A binder for this site has to solve two chemical problems at once: it must cover exposed aromatic and aliphatic side chains, and it must accommodate the charged groups around them, which are costly to strip of water unless they find a partner. The target is a cyclic-phosphate processing Receiver domain-containing protein from Planctomycetota. Nothing here is measured; all structures and effects on binding are a model's predictions.

Target sequence: MTSTIVILDDELDRLEAMNAVLSEELSQYKIAMFKNAPDIIAWLQDSISSAALISLDHDLFPQSEAEPDPGTGRDVADFIATQSPVCHVIIHTTNSIAAPGMEMVLNDAGWTNSRVMPFNDLEWVTTWWIREVIDHLK

Starting binder: QLTLKNLKPGQKLTRKEFFELVDEVLYKYSWPPEDTKGLPLSVRKRIRSEVREERKKEIEPLKARLKPQ

Structure prediction before any mutation:
Amino acid sequence: MTSTIVILDDELDRLEAMNAVLSEELSQYKIAMFKNAPDIIAWLQDSISSAALISLDHDLFPQSEAEPDPGTGRDVADFIATQSPVCHVIIHTTNSIAAPGMEMVLNDAGWTNSRVMPFNDLEWVTTWWIREVIDHLK
Amino acid sequence: QLTLKNLKPGQKLTRKEFFELVDEVLYKYSWPPEDTKGLPLSVRKRIRSEVREERKKEIEPLKARLKPQ
């Protein structure tokens, strides 16, 4: 059965690095990438049962001045917390103020979760992030 | 209780200590630099880049102290 790794991040270079390392090391998994909270929530409403792992940034920029407010990773964590746990959630953010709130709502809802901190360009993707993904895939 | 203030020159770090110190650096740069909603997108991106460069200056020395394993 094919399962999906679900990613929320607004930064193209991060998404490209994640796609590359996942395709190399975890080619059996589908990858679903989203740049705003409404889009990932819509996907999760239909497909959360197929999620093998969810990785969330918190702070999102719109893709252009014309785009509506992309929301935040907290909006997504709040939605996830209304659903029955199916997989691990990585919180990949530098926002040390927002991350505890995301952890708390997921913990209260029974979703296992952990933190990866994006530091130093994209090195964190191919070192810490991919290791955390591999360690927590179901 | 290892912190940025009590870290000694040349002190090596376990993985756990490294991430605790990184989190302290990230917390230091969380409030005003990341609160840019309402500014033009190009300005927000420039500020984000500048904050990341400042974080890098503090994190790189910590990474160099990480024990292999």

The binder has 69 residues and meets the target with two helices and the loop between them. Each trial mutates the incumbent, the best binder so far.

## Trial 1: Glu34 and Arg44

The binder receives lysine in place of Glu34, a loop residue without a steady partner, and phenylalanine in place of Arg44, which lies against target Phe61 from helix 2. Should the pair be adopted, the target is predicted to be held far more weakly. The variant cannot be placed reliably on the target, so there are no contacts to explain the loss.

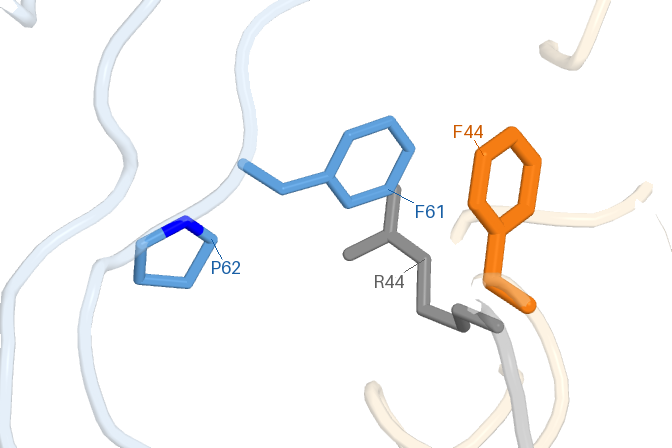
Phenylalanine in place of Arg44 near target Phe61 and Pro62, with the old side chain gray, the new one orange and target residues blue. Only one of the repeated predictions is pictured each time, with dashes for its possible hydrogen bonds; the text follows the consensus of the predictions, so the two can differ.

## Trial 2: Asp23 and Lys56

Next come tryptophan in place of Asp23 and valine in place of Lys56. On helix 1, Asp23 pairs with target Arg115, hydrogen-bonds to target Ser96 and touches target Met117; on helix 2, Lys56 pairs with target Asp121. The thing to know about these mutations is that they greatly weaken the modelled interaction. Trp23 rests on target Arg115 and Met117, while Val56 only grazes target Asn120. Nonpolar contact probably cannot repay the lost polar bonds.

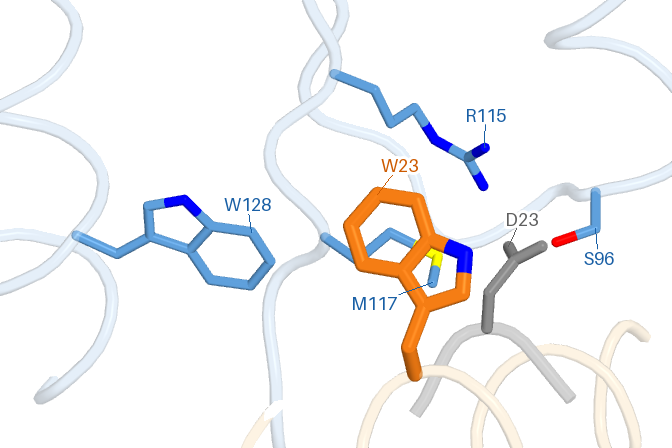
Tryptophan in place of Asp23, with target Ser96, Arg115, Met117 and Trp128.

## Trial 3: Tyr27 and Glu60

Take tryptophan in place of Tyr27, which covers target Ser96 and Ile97 from helix 1, and asparagine in place of Glu60, which hydrogen-bonds to target Asn120 from helix 2. Here is the call: predicted binding is about flat, and the incumbent stays. Both replacements keep the old partners, which suggests that another ring and a neutral amide can do the same jobs.

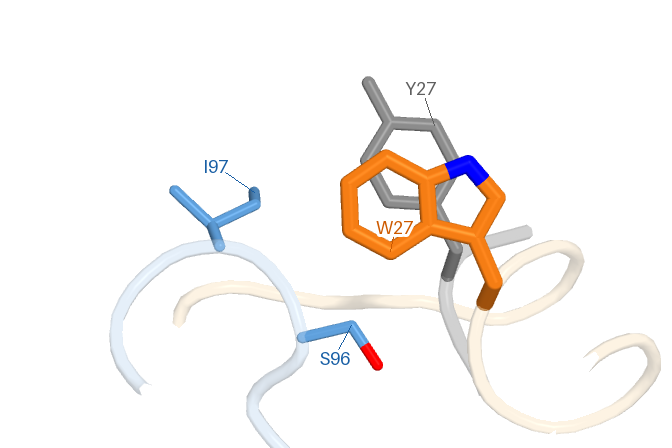
Tryptophan in place of Tyr27, with target Ser96 and Ile97.

## Trial 4: Phe18 and Lys37

This trial puts lysine in place of Phe18, a helix 1 contact for target Phe119, and leucine in place of Lys37, the loop's partner for target Asp69. Applied to the incumbent, the pair strongly disfavors computed binding. No dependable complex emerges. Losing either the aromatic contact or the salt bridge could be responsible.

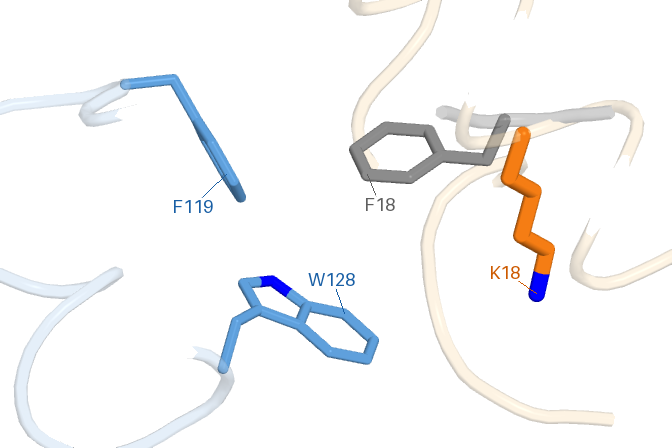
Lysine in place of Phe18, overlaid on the earlier design's pose, with target Phe119 and Trp128.

## Trial 5: Tyr27 and Glu34

Now histidine goes in place of Tyr27, beside target Ser96 and Ile97, and serine in place of the unengaged Glu34. In this variant the predicted interaction is roughly preserved, and the incumbent stands. His27 touches only target Ser96, while binder Trp31 gains contact with target Phe61, perhaps in compensation.

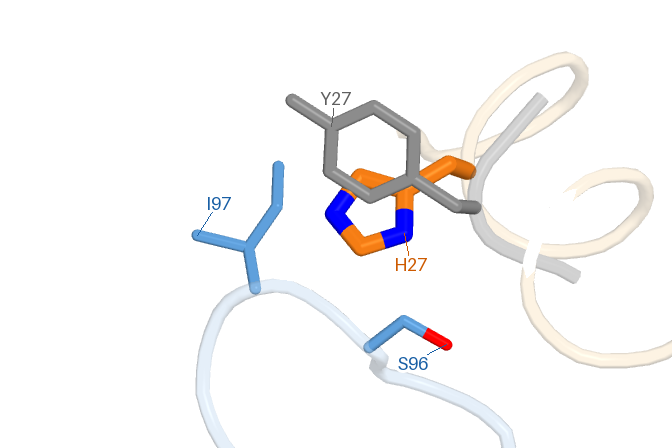
Histidine in place of Tyr27, with target Ser96 and Ile97.

## Trial 6: Lys37 and Ile59

The mutations are methionine in place of Lys37, which pairs with target Asp69, and glutamate in place of Ile59, which meets target Phe119 from helix 2. By prediction, this variant may well bind far less tightly than the incumbent. Its placement is uncertain, but a carboxylate plausibly suits a phenyl ring poorly, and the loop again loses its positive charge at 37.

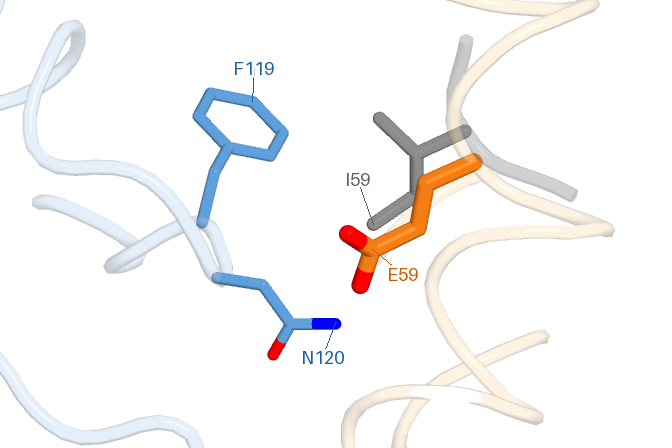
Glutamate in place of Ile59, with target Phe119 and Asn120.

## Trial 7: Pro40 and Arg44

Lysine in place of Pro40, a loop residue grazing target Glu65, accompanies phenylalanine in place of Arg44, a neighbor of target Phe61. Should these be adopted, the expected hold on the target will be much weaker. Both new residues keep the old contacts, but binder Leu41 leaves target Phe61 and Pro62. Both Phe44 variants fare badly, so the rigid ring may disturb this patch, though it is never tested alone.

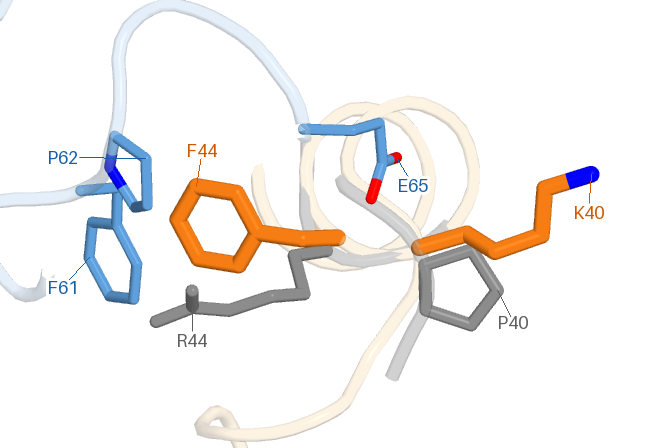
Phenylalanine in place of Arg44 and lysine in place of Pro40, with target Phe61, Pro62 and Glu65.

## Trial 8: Tyr27 and Leu41

Tryptophan in place of Tyr27, over target Ser96 and Ile97, returns with lysine in place of Leu41. This helix 2 leucine nestles among target Phe61, Pro62, Ser64 and Glu65, making a backbone hydrogen bond to the last. The thing to know is that the pair sharply weakens the predicted interaction. No trustworthy pose results. Since Trp27 is tolerated in trial 3, suspicion falls on putting a charge in the leucine's seat.

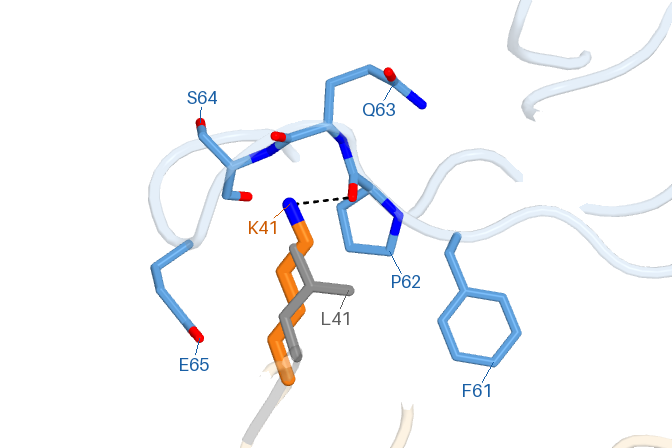
Lysine in place of Leu41, with the target loop from Phe61 to Glu65.

## Trial 9: Arg48 and Leu66

Consider serine in place of Arg48 and valine in place of Leu66. From helix 2, Arg48 bridges target Asp10 and Glu11 and lies on target Phe61; Leu66, in the binder's tail, touches target Trp128. The call: computed binding is far down. Ser48 still reaches the ring but forms neither salt bridge, and Val66 has no lasting contact. Both replacements are probably too short, and serine also lacks the charge.

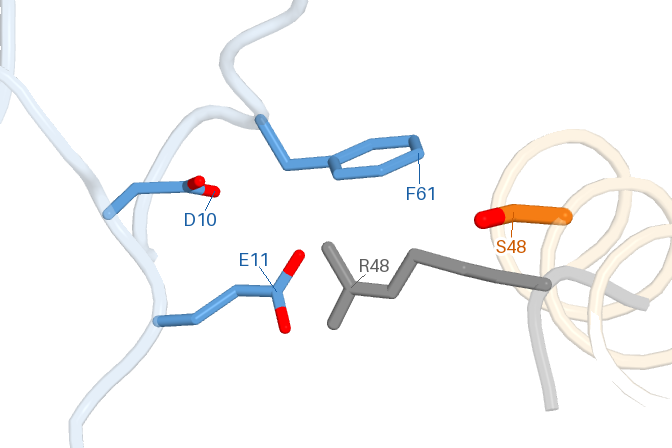
Serine in place of Arg48, with target Asp10, Glu11 and Phe61.

## Trial 10: Arg52, Glu60 and Leu66

Glutamate goes in place of Arg52, which pairs with target Glu11 from helix 2, close to target Arg14. With it come glutamine in place of Glu60, bonded to target Asn120, and lysine in place of Leu66, against target Trp128. Applied to the incumbent, the set heavily disfavors predicted binding. The complex is unresolved, so repulsion between Glu52 and target Glu11 is only a plausible explanation.

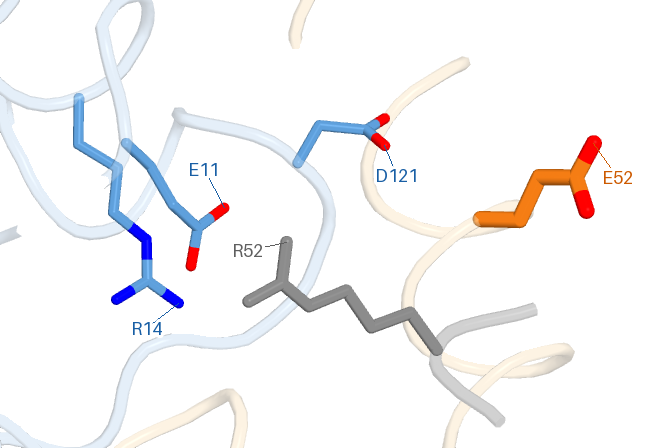
Glutamate in place of Arg52, overlaid on the earlier design's pose, with target Glu11, Arg14 and Asp121.

## Trial 11: Arg15 and Glu60

The binder receives glutamate in place of Arg15, which leans on target Trp128 from helix 1, and aspartate in place of Glu60, bonded to target Asn120. In this variant the modelled interaction is strengthened, and both mutations carry forward. Glu15 hydrogen-bonds to target Trp128 and forms a salt bridge with target Arg131, whereas Asp60 scarcely reaches its old partner. Binder Asp23 adds a backbone hydrogen bond to target Ser96. Better charge matching at 15 is a likely contributor, although neither mutation is isolated.

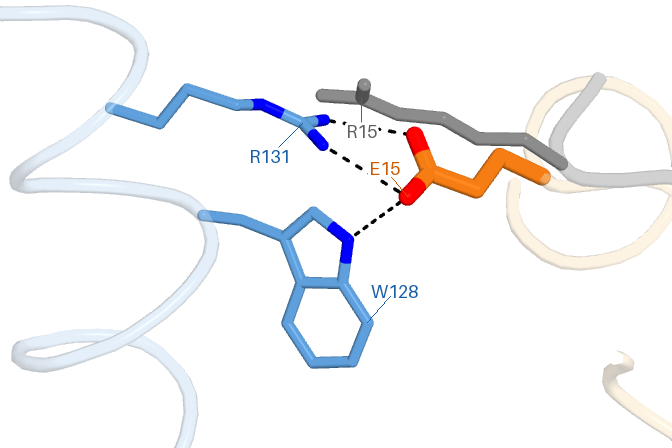
Glutamate in place of Arg15, with target Trp128 and Arg131.

## Trial 12: Glu15 and Asp23

Arginine in place of Glu15 and asparagine in place of Asp23 change the partners of target Arg131 and Arg115, respectively. On the model's evidence, this variant may well bind less tightly than the incumbent. Arg15 merely brushes target Trp128, and Asn23 keeps its contacts with target Ser96 and Met117. Both salt bridges vanish, suggesting that negative charge matters on this helix.

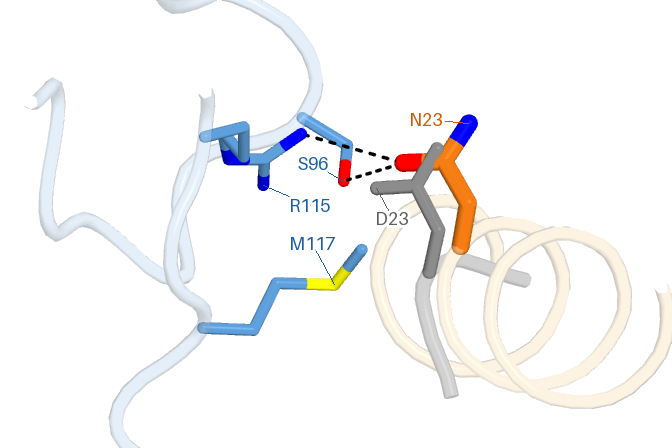
Asparagine in place of Asp23, with target Ser96, Arg115 and Met117.

## Trial 13: Leu26 and Pro33

Next are phenylalanine in place of Leu26, which touches target Thr94 and Met117 from helix 1, and leucine in place of Pro33, a loop contact for target Asp59. Should they be adopted, the target is predicted to be held more tightly, so this becomes the incumbent. Phe26 additionally reaches target Phe119, and Leu33 target Phe61. Binder Arg55 gains a hydrogen bond to target Asn120, while binder Phe19 leaves target Met117. The larger side chains probably bury more of the target's aromatic surface.

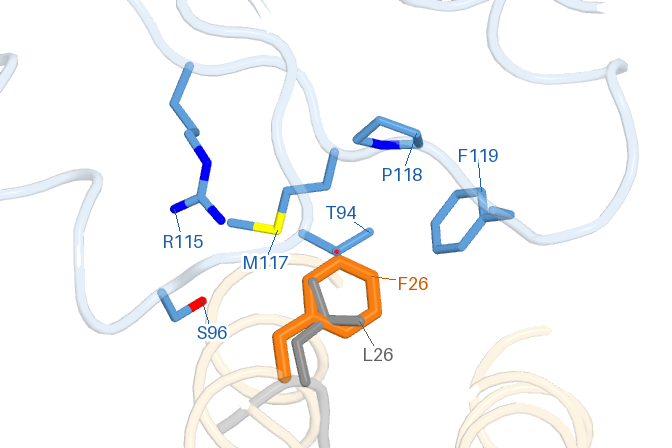
Phenylalanine in place of Leu26, with target residues including Thr94, Met117 and Phe119.

## Trial 14: Leu33, Arg55 and Lys63

Glutamate goes in place of Leu33, beside target Asp59 and Phe61. On helix 2, asparagine goes in place of Arg55, which contacts target Thr94 and Asn120, and alanine in place of Lys63, which bridges target Asp121 and Glu123. The thing to know is that the trio leaves the predicted interaction about where it is; the incumbent remains. Glu33 sits near the like charge of target Asp59, Asn55 hardly meets target Asn120, and Ala63 has no steady partner. The contacts do not explain this tolerance.

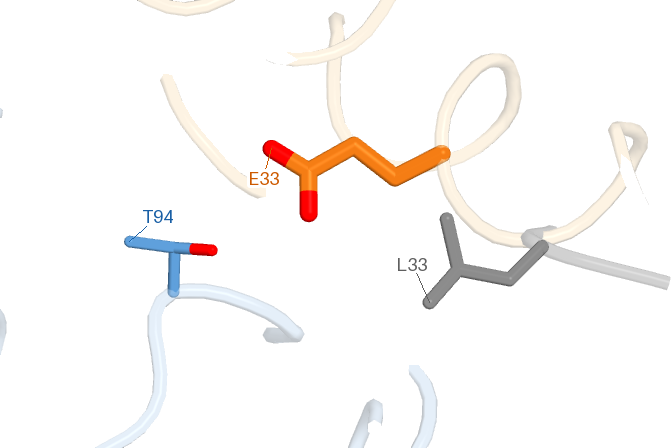
Glutamate in place of Leu33, with the old binder overlaid on the new pose and target Thr94 drawn.

## Trial 15: Glu15 and Phe26

Take tyrosine in place of Glu15, bonded to target Trp128 and Arg131, and methionine in place of Phe26, against target Thr94, Met117 and Phe119. Here the call is that predicted binding is steeply down. Met26 keeps the same neighbors, but Tyr15 only skims target Arg131, and binder Lys63 loses target Asp121. The missing carboxylate is a likely cause, though flexible methionine may also fill its space less well.

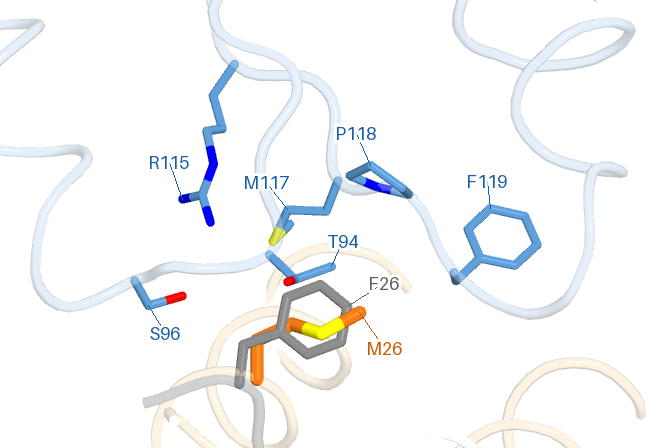
Methionine in place of Phe26, with target residues including Thr94, Met117 and Phe119.

## Trial 16: Ser30 and Lys45

This trial puts proline in place of Ser30, a loop contact for target Ile97, and tyrosine in place of Lys45, a helix 2 contact for target Phe61. Applied to the incumbent, the pair is about neutral for computed binding and is not kept. Tyr45 retains the ring contact, and Pro30 just grazes target Ile97. Binder Tyr27 gains a hydrogen bond to the backbone of target Ser96 as binder Asp23 loses its backbone bond there, so gains and losses may cancel.

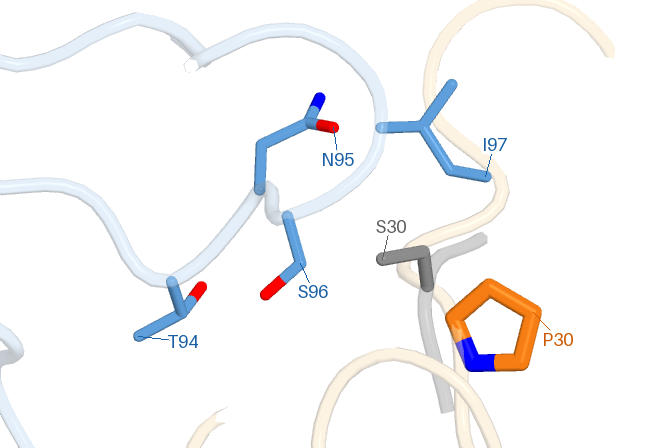
Proline in place of Ser30, with the target loop from Thr94 to Ile97.

## Trial 17: Phe26, Leu41 and Arg55

The mutations are isoleucine in place of Phe26, on target Thr94, Met117 and Phe119; methionine in place of Leu41, on the target's Phe61 loop; and leucine in place of Arg55, on target Thr94 and Asn120. In this variant the predicted interaction is greatly weakened. Ile26 misses target Phe119, Leu55 cannot hydrogen-bond to target Asn120, and Met41 gives up target Phe61, Pro62 and the backbone bond. The echo of trial 7 suggests that the fit at 41 matters.

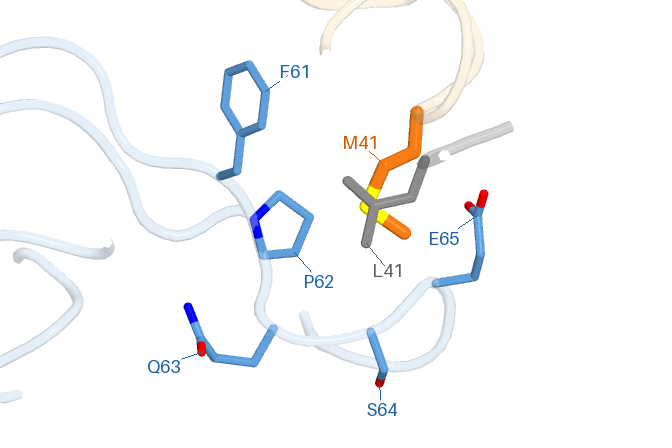
Methionine in place of Leu41, with the target loop from Phe61 to Glu65.

## Trial 18: Ser30, Trp31 and Lys45

Proline in place of Ser30, by target Ile97, and tyrosine in place of Lys45, by target Phe61, return with phenylalanine in place of Trp31, a loop residue lacking steady contact. By prediction, this variant may well bind more tightly than the incumbent, which it replaces. Phe31 joins Tyr45 against target Phe61, while Pro30 again grazes target Ile97. Only position 31 differs from trial 16, so Phe31 earns the credit in this background. Its smaller ring presumably fits where the indole does not settle.

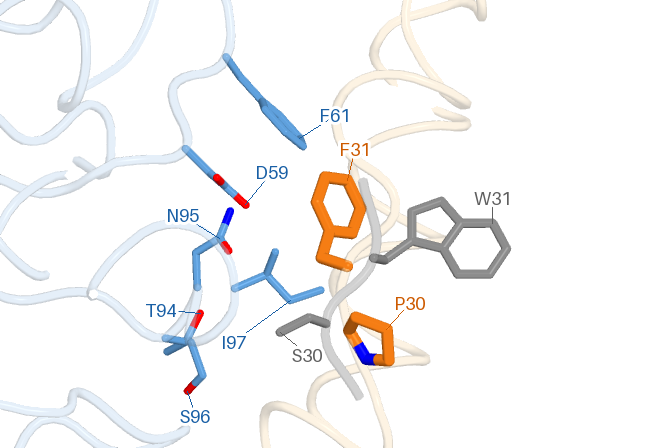
Proline in place of Ser30 and phenylalanine in place of Trp31, with target Asp59, Phe61 and Thr94 to Ile97.

## What the target wants

The trial 18 design is the best overall, with a confidently modelled interface and far better predicted binding than the start. It carries Glu15, Phe26, Pro30, Phe31, Leu33, Tyr45 and Asp60.

Final binder: QLTLKNLKPGQKLTEKEFFELVDEVFYKYPFPLEDTKGLPLSVRYRIRSEVREERKKEIDPLKARLKPQ

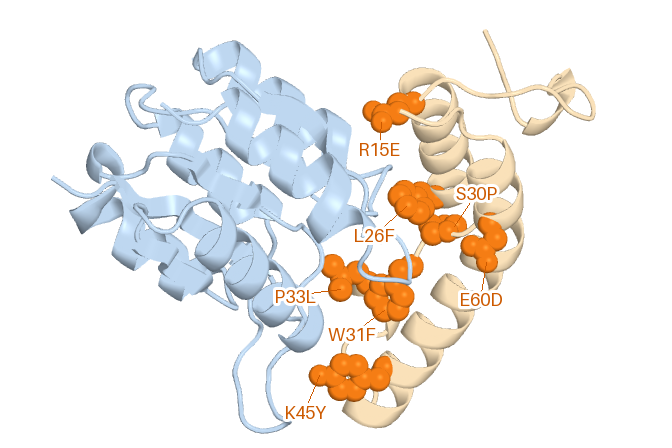
The final complex, with the target pale blue, the binder pale orange and side chains that differ from the start as orange spheres.

The predictions favor close nonpolar cover of two regions. Binder Phe18, Phe19, Val22, Phe26 and Ile59 cover the surface formed by target Met117, Phe119 and Trp128. Binder Phe31, Leu41, Arg44 and Tyr45 surround target Phe61, with phenylalanine preferred to tryptophan at 31.

Around these regions they favor complementary charge: acids at binder positions 15 and 23 for target Arg131 and Arg115, lysine at 37 for target Asp69, and arginines at 48 and 52 for the target's Asp10 and Glu11 patch. Binder positions 27, 60 and 63 appear more forgiving, so not every salt bridge is essential.

Because the mutations come in groups, most single-position lessons remain inferences. With that caution, the predictions argue against putting charges at binder positions 18, 41 or 59, reshaping the fit at 41 and 44, or removing the matched charges at 15, 23, 37, 48 and 52.